# Design review: an antibody Fv against a Conexibacter MORN repeat variant

Target, a MORN repeat variant from Conexibacter (possibly a single domain): MSAIEFHDDHGRLHRDDGPARILPSGRQEWWRHGQLHREDGPAIVHANGSVKWYRNGRRHRVGAPACVYVNGTEKWYENGLRHRLDGPAATYPDGRRSWFVDGVEVRAPQRPRR

Starting Fv: VH: QVQLVQSGAEVKKPGSSVKVSCKASGYSITDLLINWVRQAPGQGLEWIGQIYGNANVANYNAKFQGRVTITVDKSTTTAYMELSSLRSEDTAVYFCAGLNILTSGKNKEYWGQGTTVTVSS VL: DIQMTQSPSSLSASVGDRVTITCKASQDIYSNLAWYQQKPGKAPKFLIYYASFRAWGVPDRFSGSGSGTDFTLTISSLQPEDFATYFCQQNKEVPFTFGQGTKLEIK

Predicted complex (target, then binder):
């Protein structure tokens, strides 16, 4: 069992119109000139439905989670850093949540009562 | 409200091919990871393969390698499974099942009603 | 391929009983296991995903547990609509494989 791979003229993983690597597990990966990359959808699709968005080799998605796992875990990334300004950057199926800005964990926003 | 609607029952001769359709409504087919599963009479479930509708690239059970082709037609929102070189042991109900992989809630999986394929001489 | 072995193959029970069905994987699948319910002439119904989470609309009398290679489906108090065949499926890697099924019949 071996991966199916597509490459550019310099031997780097690459494909313009589909996944550049398909692993024996059924995982499909989009690559552009040696970097995980996809503009119109997730760059990694696992056979079980877990997905991850990448831009230029880094986890990245604006306005939605960059990583969505089959168990319901969601993680937000921009330019490789866990990040979200308007809510938690990580949410887990047990209800835990955490907040990150530019890769640094921050406290949850407070709403004072009057 | 989401439905997967499959083509009707088929009676086929050994050595021929069958192409089962699975039309999505309520979602774009490109949002779905579609699995194909069959069930012979009185038997358990057997996974045939899958396709991510956005990529139009399929994974197959090696048991069917060379005999099965799974495709998506985005313009008609329909997935297809074609099984060639039919044998009597291919007699089964064929199901499609879809998971929307773009939503955060992966607690729903939608099944077509099944397509009976009978292979007899 | 990862083999899935269910136990028992069939079982008779009464309304109100607690039943347990087990599923064993031939290798570590972590929590990548689903359970399905199927009634005669119908498509399978998605019941449990990721070993222990109930699918949408599944009653809380259904529960899943286990990880690694040994998994359990429990129905805490059988209802008349629960008499069906139950399948486990691993979804760690393709080909996704099902257990042989457990037929749950009314006693």
């Amino acid at each position: 069992m071996s991966a199916i791979e597509f490459h550019d003229d310099h031997g780097r993983l690459h494909r313009d119109d589909g996944p550049a690597r398909i692993l024996p597990s059924g995982r499909q990966e989009w690559w552009r000139h040696g970097q995980l990359h996809r503009e119109d959808g997730p760059a990694i699709v696992h056979a079980n439905g877990s997905v991850k968005w990448y831009r230029n080799g880094r986890r990245h998605r604006v306005g939605a989670p960059a990583c969505v796992y089959v168990n319901g875990t969601e993680k937000w990334y921009e330019n490789g850093l866990r990040h979200r300004l308007d809510g938690p950057a990580a949410t887990y199926p047990d209800g835990r949540r955490s907040w990150f800005v530019d890769g640094v964990e921050v406290r949850a926003p407070q709403r004072p009562r009057r | 409200q989401v439905q997967l609607v499959q083509s009707g029952a088929e009676v086929k001769k050994p050595g021929s091919s069958v192409k089962v359709s699975c039309k999505a409504s309520g979602y774009s087919i490109t949002d779905l990871l579609i699995n194909w599963v069959r069930q012979a009479p009185g038997q358990g479930l057997e996974w045939i393969g899958q396709i991510y509708g956005n990529a139009n690239v399929a994974n197959y059970n090696a048991k069917f390698q060379g005999r099965v082709t799974i495709t998506v037609d985005k313009s008609t929102t329909t997935a297809y499974m074609e099984l060639s070189s039919l044998r009597s042991e291919d007699t089964a109900v064929y199901f499609c099942a879809g998971l929307n992989i773009l939503t955060s809630g992966k607690n729903k999986e939608y099944w077509g009603q099944g397509t009976t394929v009978t292979v007899s001489s | 391929d990862i083999q899935m072995t269910q136990s028992p193959s069939s079982l008779s029970a009464s309304v109100g009983d607690r039943v347990t069905i087990t599923c064993k994987a031939s290798q570590d699948i972590y929590s990548n296991l689903a359970w399905y319910q199927q009634k005669p002439g119908k498509a399978p119904k998605f019941l449990i995903y990721y070993a222990s989470f109930r699918a949408w609309g599944v009653p809380d009398r259904f529960s899943g547990s286990g990880s690694g290679t040994d998994f359990t489906l429990t129905i805490s108090s059988l209802q008349p609509e629960d008499f069906a065949t139950y399948f486990c499926q691993q979804n760690k890697e393709v080909p996704f494989t099902f257990g042989q099924g457990t037929k749950l019949e009314i006693k």

The site spans target strands, including Q28, W30, V45 and V51, and loops, including S25, R38, A47 and V70. In the starting design, CDR-H2 meets Q28, W30, R38 and A47, CDR-H3 covers G49, V51 and V70, and VL reaches S25, A47, N48, N71 and P93.

Binder residues carry VH or VL, and all others are the target's. Numbering is sequential along each chain and follows no antibody scheme. Every structure and binding effect here is computed from a prediction of the interface, and none is measured. Each design is compared with the parent sequence, meaning the best so far.

1. VH L102G removes a CDR-H3 side chain that rests against P42 and W53. The design outperforms the starting Fv in silico and becomes the parent sequence. The glycine only grazes V68, but VH T103 now meets P65 and VH N56 hydrogen-bonds to the D17 backbone. VH S104 loses its bond to E74, and VH K106 leaves V70. A smaller, more flexible residue may let the loops settle more favorably.

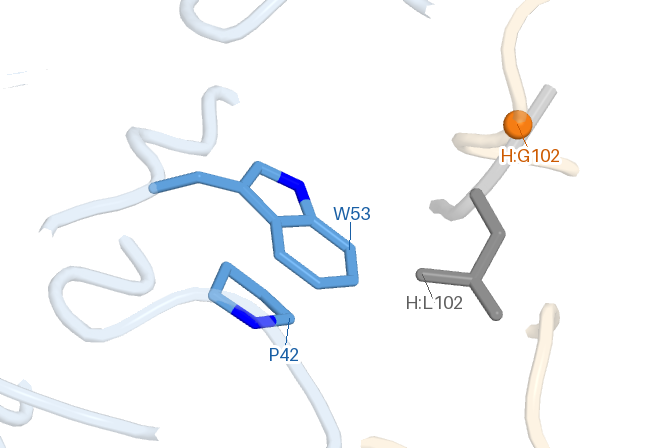
VH L102G with P42 and W53, showing the old side chain in gray, the new residue in orange and the target's residues in blue. In every panel, a dashed line is a polar contact in that particular model; the text counts only contacts that most of the models share.

2. VH L33V + VH L99N + VL F96L changes two leucines lying loosely near N48 and G49, and a CDR-L3 ring that sits against A47. Predicted binding is far weaker, and no reliable binding mode emerges. Less hydrophobic bulk around A47–G49 may be the cause, though the three replacements cannot be separated.

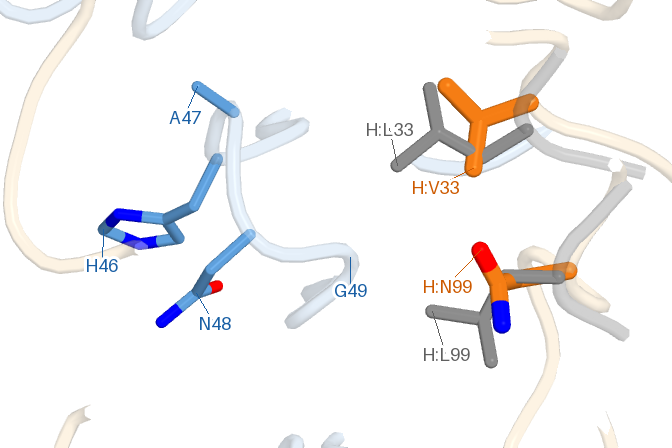
VH L33V + VH L99N, laid onto the parent's pose beside H46, A47, N48 and G49.

3. VH Q50I + VH Y52F + VL V94Q alters a glutamine bonded to the A47 backbone, a tyrosine against P42 and V45, and a valine skimming P24–G26 and A47. The design is far inferior by the score, and its placement is uncertain. Isoleucine cannot supply the glutamine's hydrogen bond, which is one possible contributor.

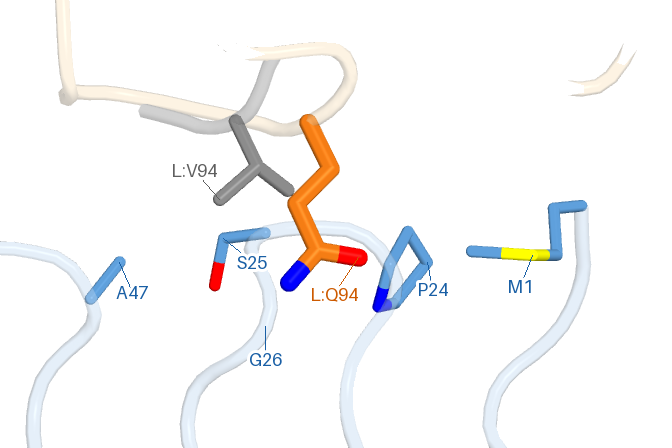
VL V94Q with M1, P24, S25, G26 and A47.

4. VH N56L + VL Y50S + VL E93H replaces the asparagine bonded to the D17 backbone, a tyrosine covering V70 and N71, and a glutamate just reaching S25. It underperforms heavily in silico, leaving no dependable structure of the complex. Losing either the polar bond or the aromatic cover could matter.

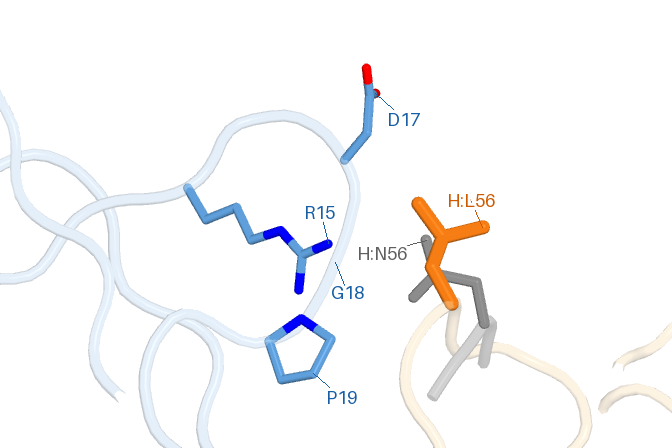
VH N56L with R15, D17, G18 and P19.

5. VH N54F changes a CDR-H2 residue that bonds to R38 through its backbone and to the D40 backbone through its side chain. This is expected to be a much weaker binder, and its contacts cannot be assigned. A large nonpolar ring probably fits poorly among these polar groups.

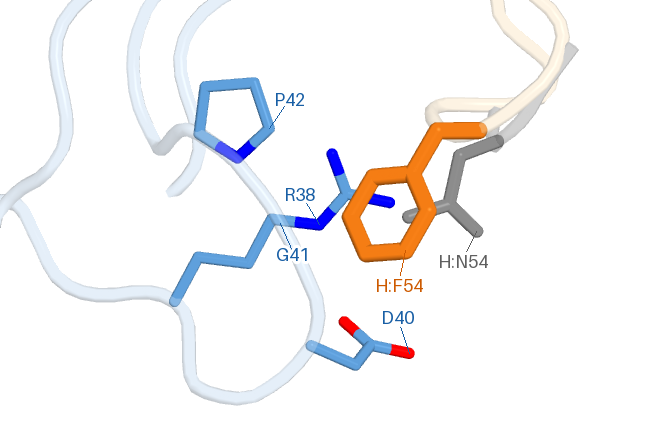
VH N54F, overlaid on the parent's pose near R38, D40, G41 and P42.

6. VH I101A trims the CDR-H3 isoleucine lying over G49 and V51. Predicted binding is far weaker, with no convincing placement of the Fv. Because G49 has no side chain, the binder probably has to supply the bulk that fills the space beside V51.

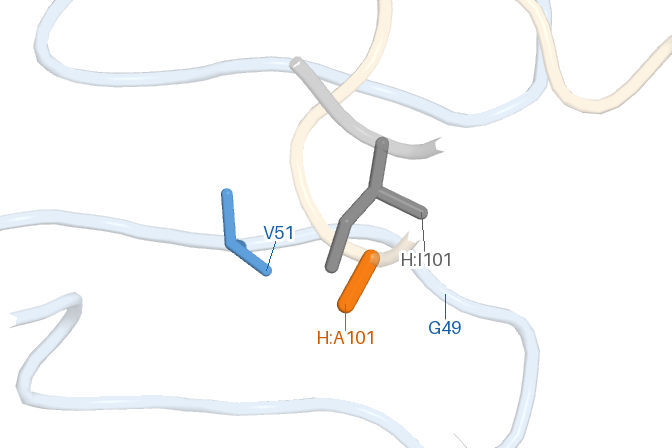
VH I101A with G49 and V51.

7. VL N32Y enlarges a CDR-L1 residue in marginal contact with N48 and V70. The design is inferior by the score. The tyrosine and VH K106 both engage V70, but the VH N54 backbone bond to R38, the VH N56 bond to D17 and the VH T103 contact with P65 disappear. The local gain seems to cost fit elsewhere.

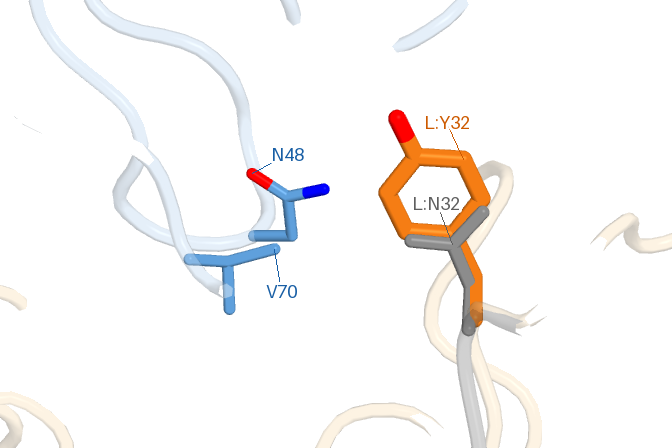
VL N32Y with N48 and V70.

8. VH N56E puts a longer, acidic side chain where CDR-H2 bonds to the D17 backbone. It underperforms by a wide margin in silico, and the binding mode is unresolved. Glutamate cannot donate a hydrogen bond, and its reach may place the charge badly near D17.

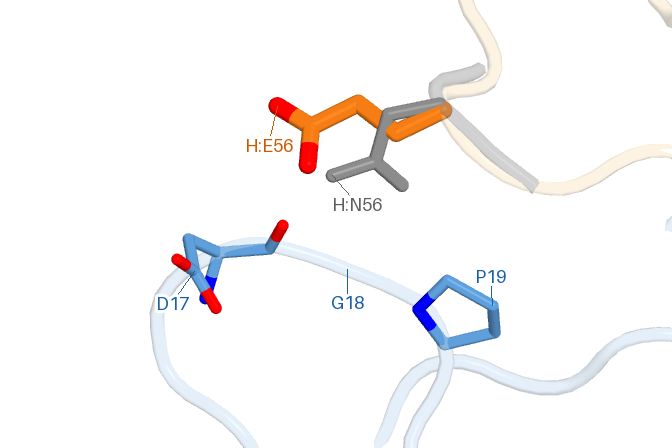
VH N56E, superimposed on the parent's pose with D17, G18 and P19.

9. VH Q50F replaces the CDR-H2 glutamine that both touches A47 and bonds to its backbone. The design is far inferior by the score and yields no trustworthy pose. Phenylalanine, like isoleucine in design 3, lacks a polar group, suggesting that this backbone needs a hydrogen-bond partner.

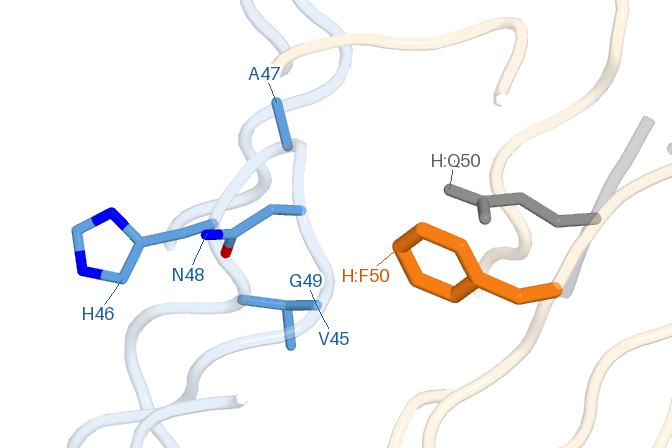
VH Q50F with V45, H46, A47, N48 and G49.

10. VH L33P + VH N59Y + VH T103M changes a leucine brushing H46–G49, an asparagine bonded to Q28 and the G26 backbone, and a threonine against P65. Predicted binding is much weaker, and the interface is too uncertain to read. Proline may distort CDR-H1 or tyrosine may crowd G26, but no single replacement can be blamed.

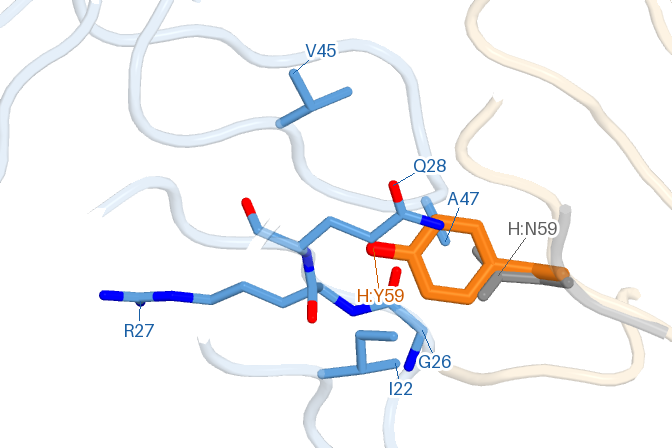
VH N59Y, laid onto the parent's pose with I22, G26, R27, Q28, V45 and A47.

11. VH N59H changes only that CDR-H2 asparagine, the partner of G26 and Q28. The design underperforms in silico. Histidine lies against I22 and G26 but makes neither hydrogen bond. VH Y52 trades P42 for Q28 and W30, and VH N54 exchanges its earlier bonds for a side-chain bond to R38. The added packing apparently does not repay the lost polar fit.

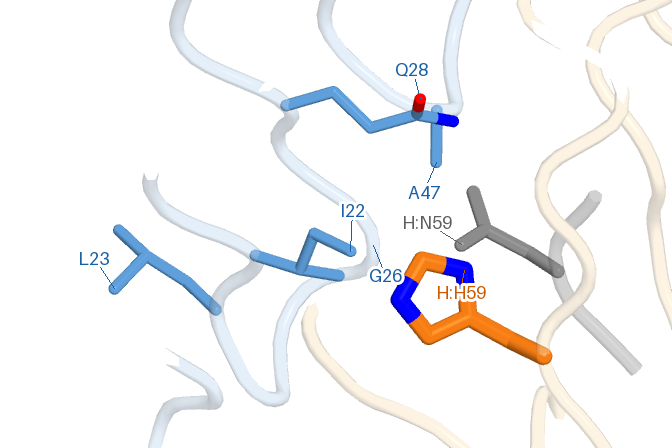
VH N59H with I22, L23, G26, Q28 and A47.

12. VH N54D + VH N59T + VL F96V replaces the residues holding R38 and D40, G26 and Q28, and A47, respectively. The result is expected to be a weaker binder. The aspartate forms a salt bridge with R38, but the threonine scarcely reaches I22 and the valine has no stable contact. The Fv shifts, losing the packing of VH Q50 on A47 and VH Y52 on P42, and the VH N56 bond to D17. These losses probably outweigh the new charge pair.

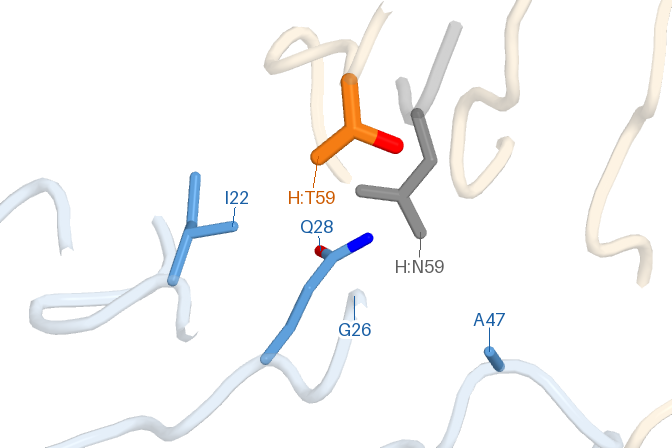
VH N59T with I22, G26, Q28 and A47.

13. VH I101G removes the whole side chain covering G49 and V51. The design is far inferior by the score, with no credible binding mode. Together with design 6, this points to a need for hydrophobic bulk here, even though glycine is favored at the next position.

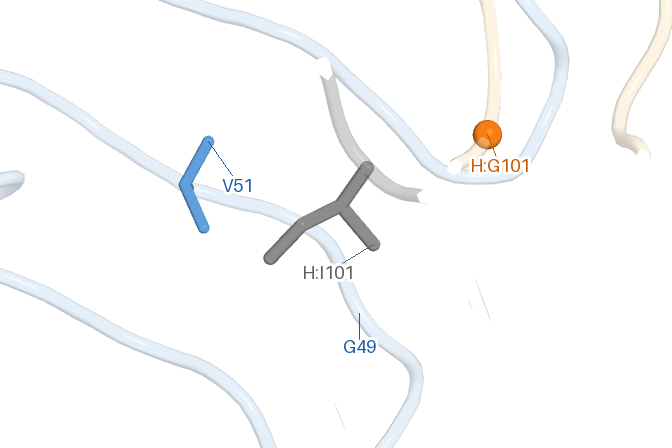
VH I101G, overlaid on the parent's pose with G49 and V51.

14. VH Y52P + VH N56D + VL V94L changes the tyrosine on P42 and V45, the asparagine bonded to D17, and the valine skimming P24–G26 and A47. Predicted binding is stronger, and all three replacements join VH L102G in the parent sequence. The proline contacts Q28 and V45, the aspartate forms a salt bridge with R15, and the leucine settles against S25 and A47. The VH G102 backbone gains a bond to R61, while VH N54 releases D40 and VH T103 leaves P65. The charge pair and closer packing may both help, but no replacement is isolated. The contrast with VH N56E could reflect aspartate's shorter reach or the accompanying changes.

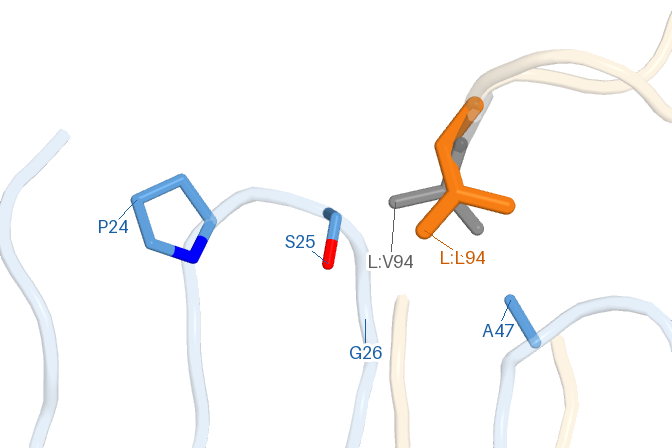
VL V94L with P24, S25, G26 and A47.

15. VH K106R exchanges a CDR-H3 lysine that, in the current parent sequence, bonds to the G49 backbone and lies along V68 and V70. The design is superior by the score and is carried forward. Arginine keeps those contacts and also presses against G49. VL F53 gains N71, while VH G102 loses R61 and VL L94 loses A47. The broad, flat guanidinium group probably covers this surface better while preserving the charge.

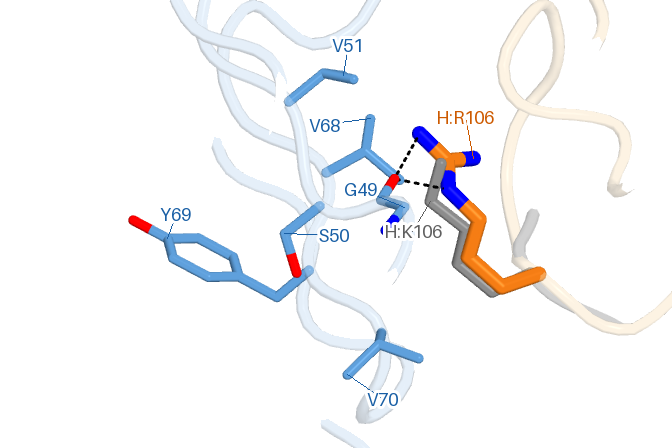
VH K106R with G49, S50, V51, V68, Y69 and V70.

16. VH L33D puts an acid in place of the CDR-H1 leucine that lightly touches H46–G49. The design underperforms severely in silico and cannot be placed with confidence. The leucine's slight contacts do not explain so large an effect, though partly burying a charge might.

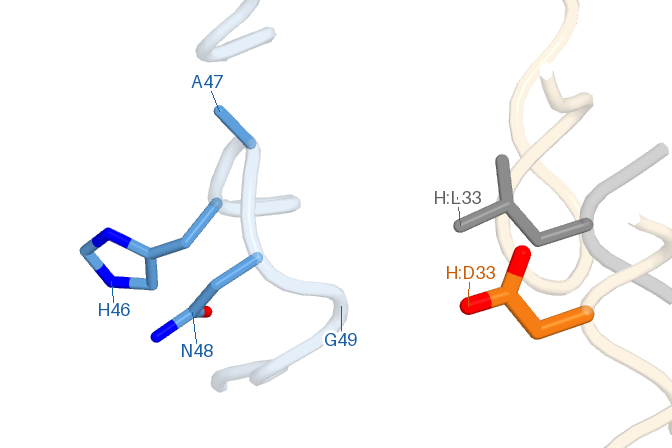
VH L33D with H46, A47, N48 and G49.

The best overall is design 15, carrying VH Y52P + VH N56D + VH L102G + VH K106R + VL V94L. Its interface is confidently predicted, and it is expected to be a much stronger binder than the starting Fv.

Final Fv: VH: QVQLVQSGAEVKKPGSSVKVSCKASGYSITDLLINWVRQAPGQGLEWIGQIPGNADVANYNAKFQGRVTITVDKSTTTAYMELSSLRSEDTAVYFCAGLNIGTSGRNKEYWGQGTTVTVSS VL: DIQMTQSPSSLSASVGDRVTITCKASQDIYSNLAWYQQKPGKAPKFLIYYASFRAWGVPDRFSGSGSGTDFTLTISSLQPEDFATYFCQQNKELPFTFGQGTKLEIK

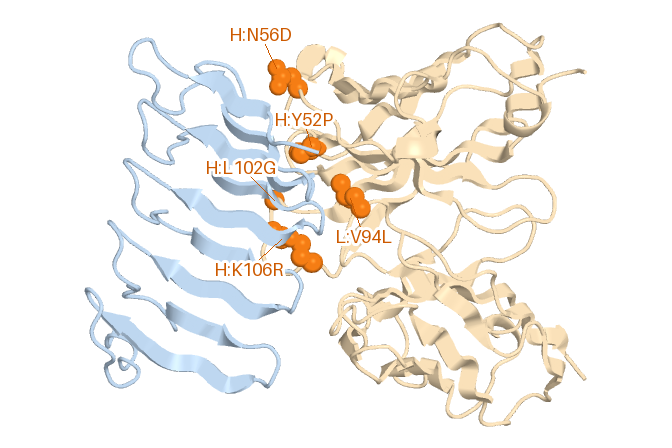
The whole final complex, with the target in pale blue, the binder in pale orange and side chains that differ from the start as orange spheres.

For this target, the predictions favor hydrophobic cover around G49 and V51, with well-placed polar groups along CDR-H2. Single replacements support isoleucine at VH 101, glycine at VH 102 and arginine at VH 106. They also favor amides at VH Q50 for the A47 backbone, VH N54 beside R38 and VH N59 for the G26 backbone.

Proline at VH 52, aspartate at VH 56 facing R15, and leucine at VL 94 against S25 are favored as a set. The rings of VL Y50, on V70 and N71, and VL F96, on A47, look worth keeping, although they are only replaced in combinations.

The predictions disfavor shrinking VH I101, placing rings at VH 50, VH 54, VH 59 or VL 32, and introducing aspartate at VH 33 or glutamate at VH 56. They also caution against judging a replacement by one new contact, since the fit elsewhere can suffer.